# Fitting a minibinder to a DUF3060 protein

The target is a DUF3060 domain-containing protein from Chryseobacterium: MKSIKTAAIFGILLLGTGTAFAQSRKTESTKGVEQTDGKVIEVEGVGHKLNYTLNGGIVQVSGGDNTVTVKGSAKKISVSGTGNKVYIDKVDNVTIEGGSNTVYYRTSGTKSGKPNSSLTGVGNKVVKQ

The starting binder has 84 residues: ENSQLEGLSPEQRALVERFYEKFKPTFRKADLYAAQGEEALKAFFERMEELARKNGVPDRVYNKVGRFLYEIVLRILKRRLARQ

In silico complex, binder last:
């Protein structure tokens, strides 16, 4: 008999329930706009849609299918995982590892006008809007 | 393009990238399966290997990308569990 106790408990609670209490970070019921100046924005989890204002700090996104919109600027954006999207007005450095992650930017403060980018994996993109 | 996976020719990389783009919605679920545990994540990537084969991606080509992605998602899962 396969081990029912572990897989059934965690799997059902995460996939089969409409409540996300086991992932208390969430998530789509909270669509707040947070303003953060010179700080670190850290988004972790699955399916978050969040909005921030940032003036020169750092954005870190890890997990799956998160959409993070940042008004303002970041010195660095780091994305890890699958299917994450980050929108920002101005960014200087971007690191992405994983699959199908995209960072959309408008401007960059680098000499080239493009973020310094390091992308590892498949389907990752840094796209100018 | 700034990303390179070693050992893939440009043609092989294009093939696996086309596969992942075609099945992007399915692939985006990897973190949901990771939340069920390491075995569920492993099973998910094994199903993606079979899907890749059915879509003309040789196992060796898929596995270079799939193992890399599995390790990233597993690292995220383990970090999350360590915080609980």
């Amino acid at each position: 008999m396969k081990s029912i106790k572990t897989a059934a408990i965690f799997g059902i609670l995460l996939l089969g329930t409409g409540t996300a209490f086991a992932q208390s970070r969430k998530t789509e019921s909270t669509k707040g706009v947070e303003q953060t100046d010179g700080k670190v924005i850290e988004v972790e989890g699955v399916g978050h849609k969040l909005n921030y204002t940032l003036n020169g700090g750092i954005v870190q996104v890890s997990g799956g299918d998160n959409t993070v919109t940042v008004k303002g600027s970041a010195k660095k954006i780091s994305v890890s995982g699958t299917g994450n999207k980050v929108y920002i007005d101005k960014v200087d450095n971007v690191t992405i590892e994983g699959g199908s992650n995209t960072v959309y930017y408008r401007t960059s403060g680098t000499k080239s006008g493009k973020p310094n980018s390091s992308l590892t994996g498949v389907g990752n993109k840094v796209v100018k809007q | 393009e700034n990303s390179q996976l070693e050992g893939l020719s440009p043609e092989q990389r294009a093939l696996v990238e086309r596969f992942y783009e075609k099945f992007k919605p399915t692939f985006r679920k990897a973190d949901l399966y990771a939340a069920q545990g390491e075995e569920a994540l492993k099973a998910f990537f094994e199903r993606m290997e079979e899907l890749a084969r059915k879509n003309g991606v040789p196992d060796r080509v898929y596995n270079k990308v799939g193992r890399f992605l599995y390790e990233i998602v597993l690292r995220i899962l383990k970090r999350r569990l360590a915080r609980q």

The site combines strands, which carry the acidic target residues Glu42, Glu44 and Glu97, with glycine-rich loops whose backbone is open to hydrogen bonding. The binder meets it mainly through helices 1 and 3 and its N-terminal loop.

All structures and binding effects here are computed predictions, not experimental measurements. Each mutant is made from, and compared with, the working design, the best so far. Residues belong to the binder unless marked as the target's.

## Mutant 1

Arg28, in helix 1, forms a salt bridge with target Asp65 and touches target Gly83. Would Arg28 to Val hurt the binder's grip?

Prediction: No, it would improve it. Valine rests against target Thr82 and Gly83. The binder shifts, and Arg80 loses its bridge to target Glu44. A compact side chain may suit the loop in this pose. Val28 is kept.

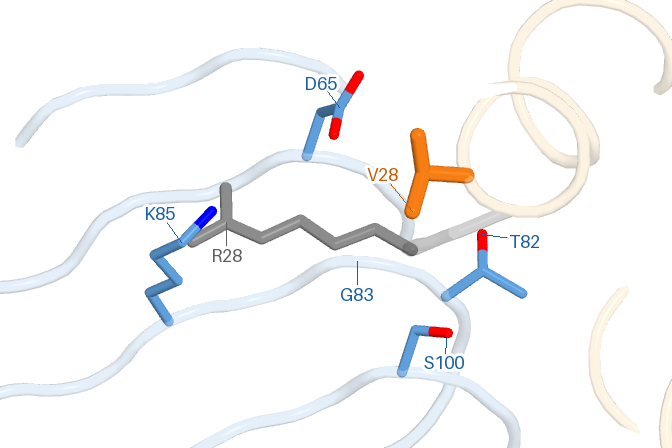
Arg28 to Val near target Asp65, Thr82 and Gly83, with the old side chain gray, the new orange and target residues blue. Only one of the repeated predictions is pictured each time, with dashes for its possible hydrogen bonds; the description keeps to bonds found in a majority of the models.

## Mutant 2

Terminal Glu1 grazes target Leu119, while Gly66, in helix 3, has no stable target partner. What would you expect from Glu1 to Gln with Gly66 to Ser?

Prediction: Expect roughly unchanged binding. Neither new side chain engages the target, which probably explains the indifference. The working design stays.

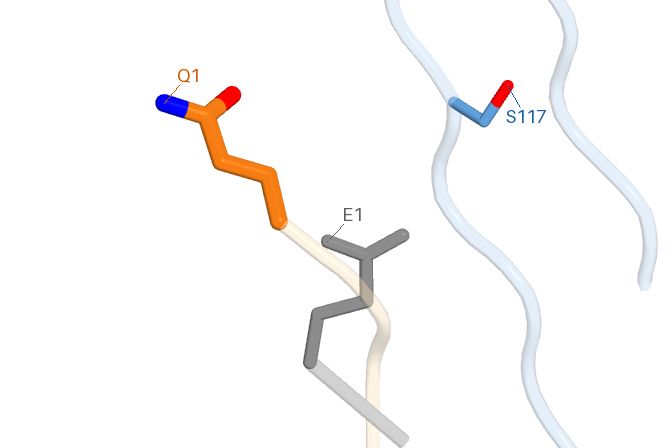
Glu1 to Gln, overlaid near target Ser117.

## Mutant 3

Glu21, in helix 1, brushes target Lys125, and Tyr70, in helix 3, makes no lasting target contact. Would Glu21 to Ile with Tyr70 to Phe be a gain or a loss?

Prediction: A large loss, with no reliable bound pose. Both replacements remove polar groups, but the contacts do not explain the drop. Neither is kept.

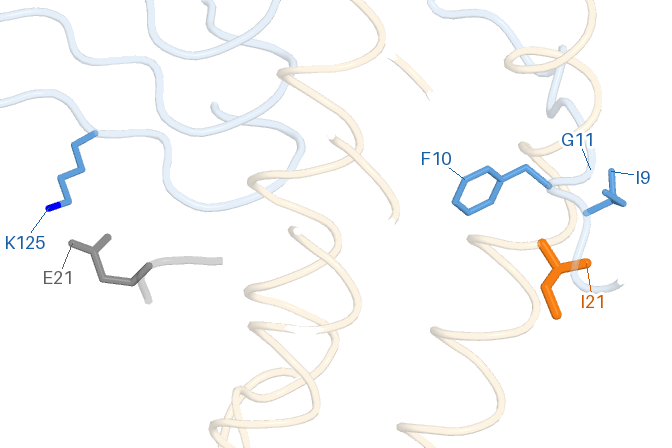
Glu21 to Ile, laid onto the earlier pose near target Phe10 and Lys125.

## Mutant 4

In helix 1, Val28 touches target Thr82 and Gly83, while Ala35 lacks a target partner. Does Val28 to Arg with Ala35 to Gln leave binding better or worse?

Prediction: Better, and both are kept. Arg28 regains target Asp65 and makes a backbone hydrogen bond with target Thr82, while Gln35 reaches target Val46. Only Gln35 now differs from the start, so the gain over that design is its doing, perhaps through longer reach.

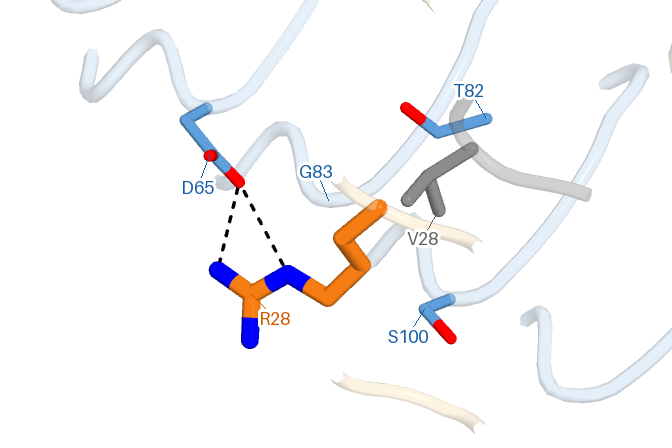
Val28 to Arg beside target Asp65, Thr82, Gly83 and Ser100.

## Mutant 5

Asp31, in helix 1, lies against target Gly63 and Gly64 and hydrogen-bonds to target Thr82. Ile72, in helix 3, touches target Glu97. Would Asp31 to Ser with Ile72 to Val weaken binding?

Prediction: No, it would strengthen it. Ser31 hydrogen-bonds to target Thr82 and the backbone of target Gly63, and Val72 still meets target Glu97. A neutral hydroxyl may fit this loop better, though the pair cannot separate the effects. Both carry forward.

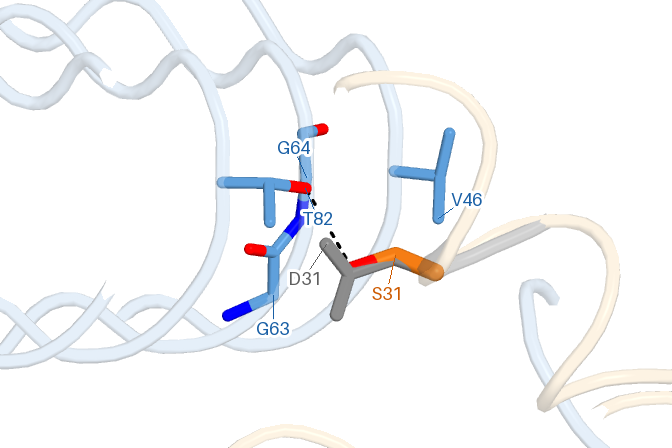
Asp31 to Ser, overlaid near target Gly63, Gly64 and Thr82.

## Mutant 6

Gln4, in the opening loop, contacts target Gly121, whereas Gln36, in helix 1, has no steady partner there. What should follow from Gln4 to Leu with Gln36 to Trp?

Prediction: Expect much weaker binding, and no convincing pose. The added hydrophobic surface may favor competing arrangements, but either replacement could be responsible. Both are dropped.

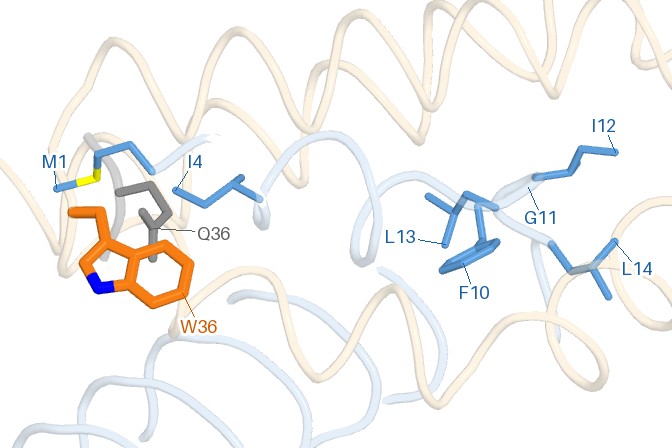
Gln36 to Trp with target Phe10, Ile12 and Leu13.

## Mutant 7

Tyr20, in helix 1, lies against target Gly99 and Val122 and hydrogen-bonds to target Ser100. Arg80, in helix 3, currently holds no target residue. Is Tyr20 to Ile with Arg80 to Val a gain or a loss?

Prediction: A large loss. Val80 touches target Glu44, but Ile20 retains only target Val122. Losing tyrosine's hydrogen bonds is a plausible cause, though not isolated here. The working design stands.

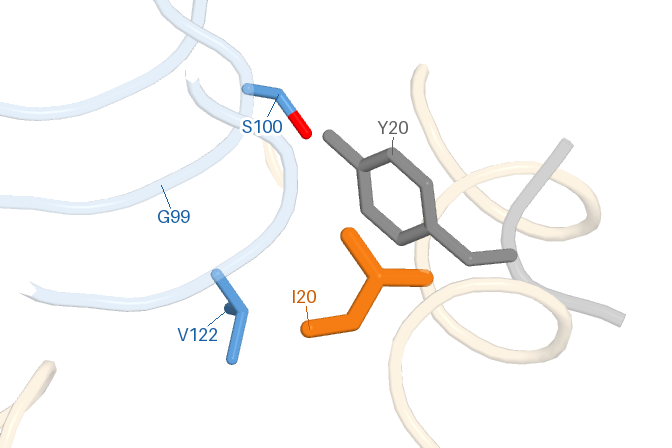
Tyr20 to Ile beside target Gly99, Ser100 and Val122.

## Mutant 8

Gln4 touches target Gly121, and Arg75, in helix 3, forms a salt bridge with target Glu97. Is binding better or worse after Gln4 to Met with Arg75 to Gln?

Prediction: Far worse. Met4 preserves its contact, while Gln75 merely skims target Leu14. The missing charge pair is the likelier cause, and neither replacement stays.

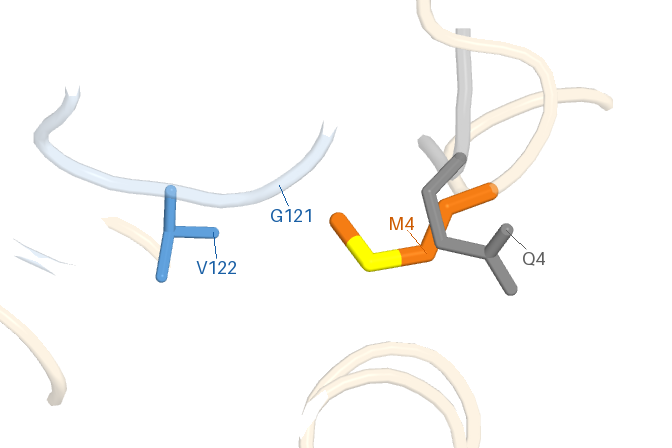
Gln4 to Met, overlaid near target Gly121 and Val122.

## Mutant 9

Loop residue Ser3 lightly touches target Leu119 and Thr120, while Ala40, in helix 2, sits outside the interface. Would Ser3 to Met with Ala40 to Ile hurt the grip?

Prediction: Yes, severely, leaving the pose uncertain. Extra bulk might disturb the loop or helix packing, but the contacts offer no explanation. Both are discarded.

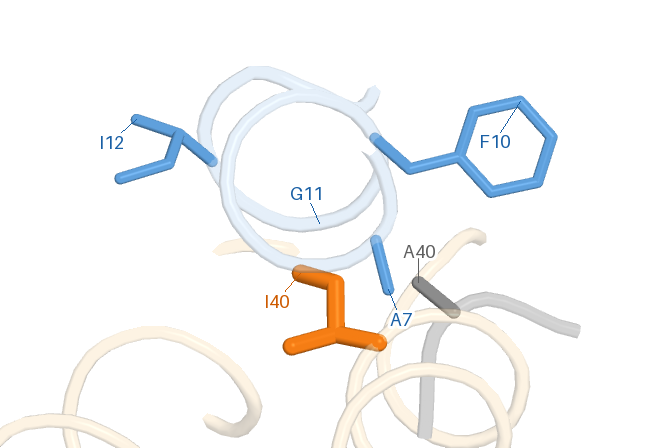
Ala40 to Ile, laid onto the earlier pose near target Phe10 and Ile12.

## Mutant 10

Tyr20 spans target Gly99, Ser100 and Val122. What would you expect from Tyr20 to Ala alone?

Prediction: Expect much weaker binding. Alanine reaches only target Val122, and the shifted binder brings Arg28 near the like charge of target Lys85. This isolates the value of Tyr20, which probably lies in pairing a broad ring with a hydrogen-bonding tip. Tyrosine stays.

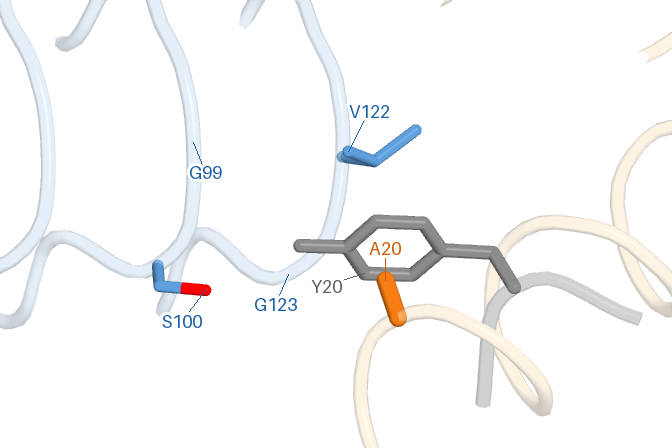
Tyr20 to Ala beside target Gly99, Ser100 and Val122.

## Mutant 11

Ser31 hydrogen-bonds to target Gly63 and Thr82. Would Ser31 to Asp be a gain or a loss?

Prediction: A loss. Aspartate still bonds to target Thr82 and touches target Gly63 and Gly64, but lacks the backbone bond. Serine is retained, its advantage probably being a small, uncharged group that can donate a hydrogen bond.

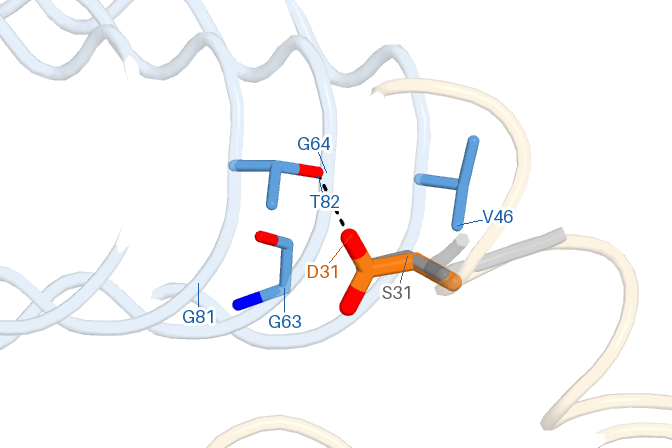
Ser31 to Asp beside target Gly63, Gly64 and Thr82.

## Mutant 12

Tyr33, in helix 1, has no persistent target contact. Does Tyr33 to Val leave binding better or worse?

Prediction: Worse. Valine makes none either, so contacts cannot explain this. Its branched side chain may support the helix less well. Tyr33 remains.

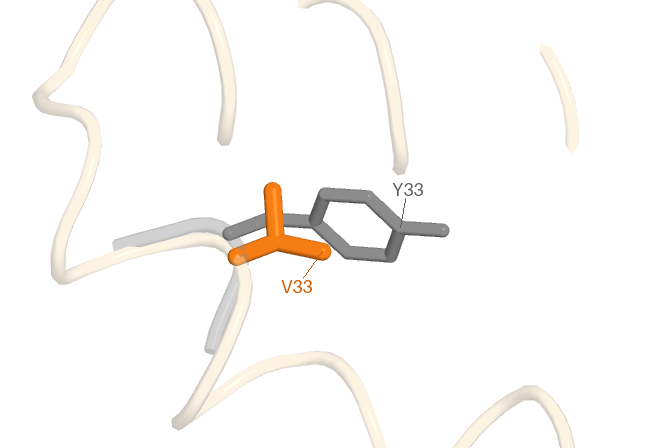
Tyr33 to Val, overlaid with no target residue close enough to draw.

## Mutant 13

In helix 3, Arg83 forms salt bridges with target Glu42 and Glu44, while Arg80 is unengaged. Would Arg80 to Lys with Arg83 to Glu weaken binding?

Prediction: Yes, greatly. Lys80 finds no target partner, and Glu83 puts a negative charge beside target Glu44. Trading attraction for repulsion is the likely problem. The pair is set aside.

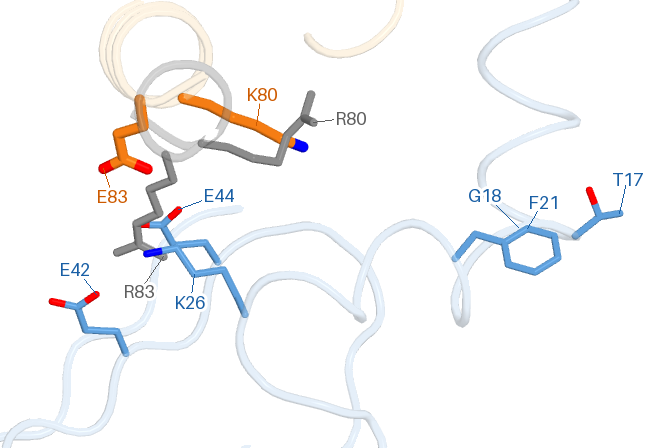
Arg83 to Glu and Arg80 to Lys with target Glu42 and Glu44.

## Mutant 14

Arg80 still has no firm hold on the target. What should follow from Arg80 to His?

Prediction: Expect about equal binding. Histidine touches and hydrogen-bonds to target Glu44, but a polar contact may only repay the cost of displacing water. Arg80 stays.

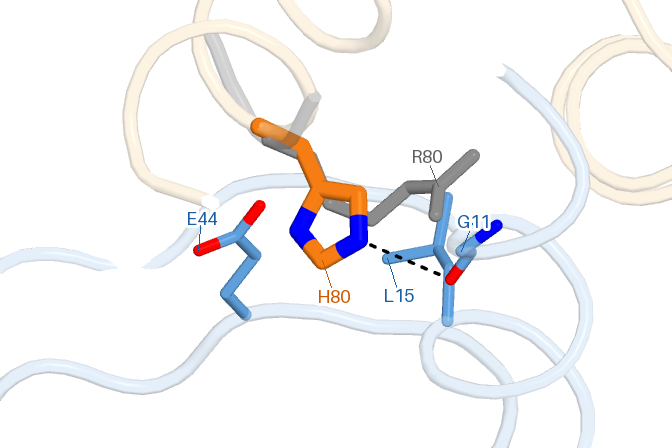
Arg80 to His, overlaid near target Leu15 and Glu44.

## Mutant 15

Ala30, in helix 1, grazes target Thr82, and Phe44, in helix 2, is outside the interface. Is Ala30 to Arg with Phe44 to Val a gain or a loss?

Prediction: A large loss, without a dependable pose. Arginine might crowd the interface, or valine might leave a cavity within the binder. Neither is adopted.

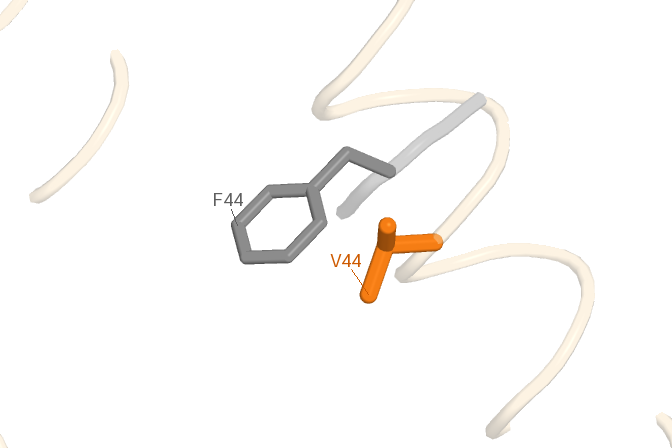
Phe44 to Val, laid onto the earlier pose with no target residue close enough to draw.

## Mutant 16

Tyr20 hydrogen-bonds to target Ser100, while Arg28 pairs with target Asp65 and contacts target Thr82, Gly83 and Ser100. Is binding better or worse after Tyr20 to Arg with Arg28 to Ala?

Prediction: Far worse, and the binder cannot be placed reliably. Removing both sets of contacts probably unseats helix 1. The working design is unchanged.

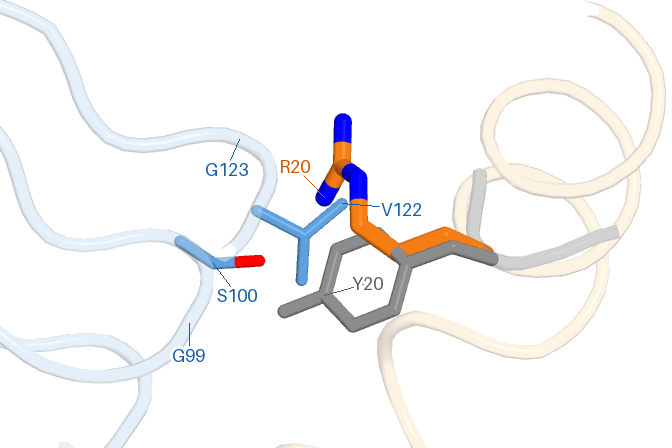
Tyr20 to Arg, laid onto the earlier pose near target Gly99, Ser100 and Val122.

## Mutant 17

Val73, in helix 3, only just reaches target Thr82. Would Val73 to Glu hurt the grip?

Prediction: No, it would improve it. Glu73 hydrogen-bonds to target Thr82, while Arg28 and Ser31 give up their bonds to it. The longer, polar side chain may be a better partner for that threonine. Glu73 is kept.

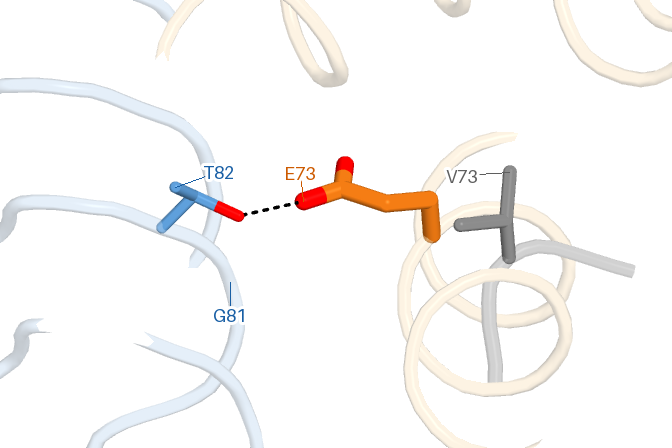
Val73 to Glu beside target Gly81 and Thr82.

## Mutant 18

Loop residue Asn2 lies along target Gly121 through Asn124, hydrogen-bonding to the latter. What would you expect from Asn2 to Glu?

Prediction: Expect little change in binding. Glu2 touches target Leu119 and bonds to target Asn124 and the backbone of target Val122, apparently an even exchange. Asn2 remains.

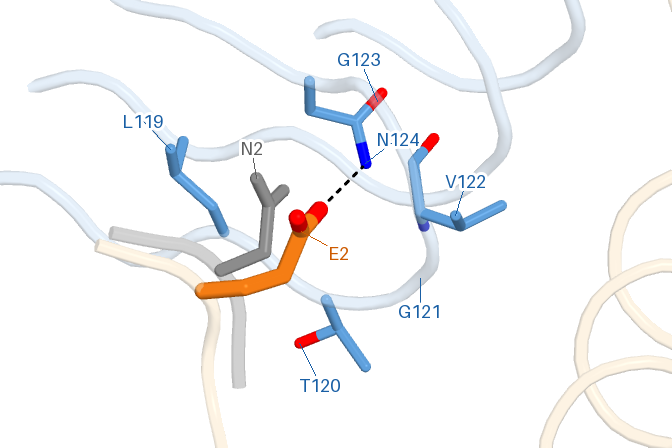
Asn2 to Glu, overlaid near target Leu119, Val122 and Asn124.

## Mutant 19

In helix 3, Arg60 lacks a target partner, and Val72 rests against target Ser80 and Glu97. Would Arg60 to Tyr with Val72 to Ile be a gain or a loss?

Prediction: A gain, and both are kept. Tyr60 stays off the interface, Ile72 touches target Glu97, and Phe68 gains contact with target Gly98. Helix 3 may sit more snugly, but neither replacement can be credited alone.

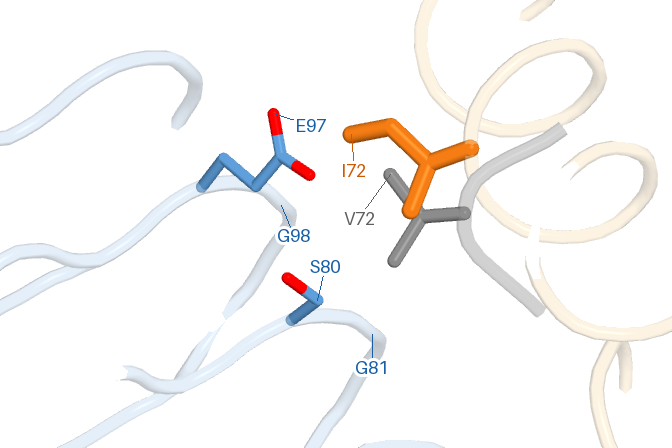
Val72 to Ile beside target Ser80, Glu97 and Gly98.

## The resulting design

Mutant 19 is the best overall and is predicted to bind far better than the start, differing at Ser31, Gln35, Tyr60 and Glu73: ENSQLEGLSPEQRALVERFYEKFKPTFRKASLYAQQGEEALKAFFERMEELARKNGVPDYVYNKVGRFLYEIELRILKRRLARQ

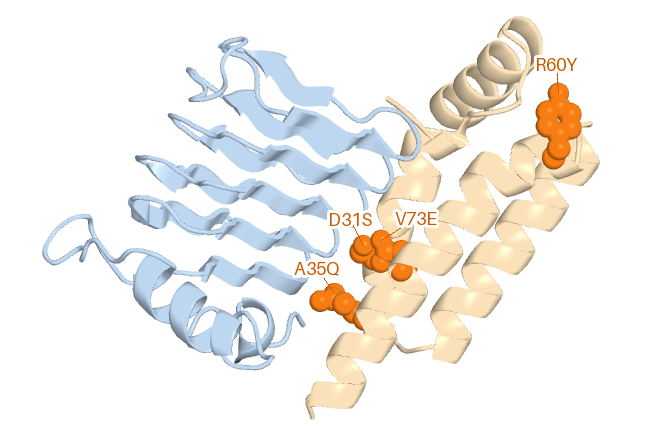
The final complex, with the target pale blue, the binder pale orange and side chains that differ from the start as orange spheres.

## What this target wants

On helix 1, the predictions favor tyrosine at 20 for target Gly99, Ser100 and Val122, a small hydroxyl at 31 for the backbone of target Gly63 and Gly64, and glutamine at 35 to reach target Val46. Arg28 pairs with target Asp65, although valine does better there in the starting design.

On helix 3, they favor hydrophobic packing at 68, 69, 72 and 76, with positive charges at 75 and 83 facing target Glu97 and Glu42. Glutamate is preferred to valine at 73, though its bond to target Thr82 is not among the final design's steady contacts. Positions 2 and 80 tolerate some polar alternatives.

The predictions argue against replacing Tyr20, putting aspartate at 31 and, on the evidence of paired replacements, removing the positive charge at 75 or reversing it at 83. They also warn against treating residues outside the interface, such as Tyr33, as free to change.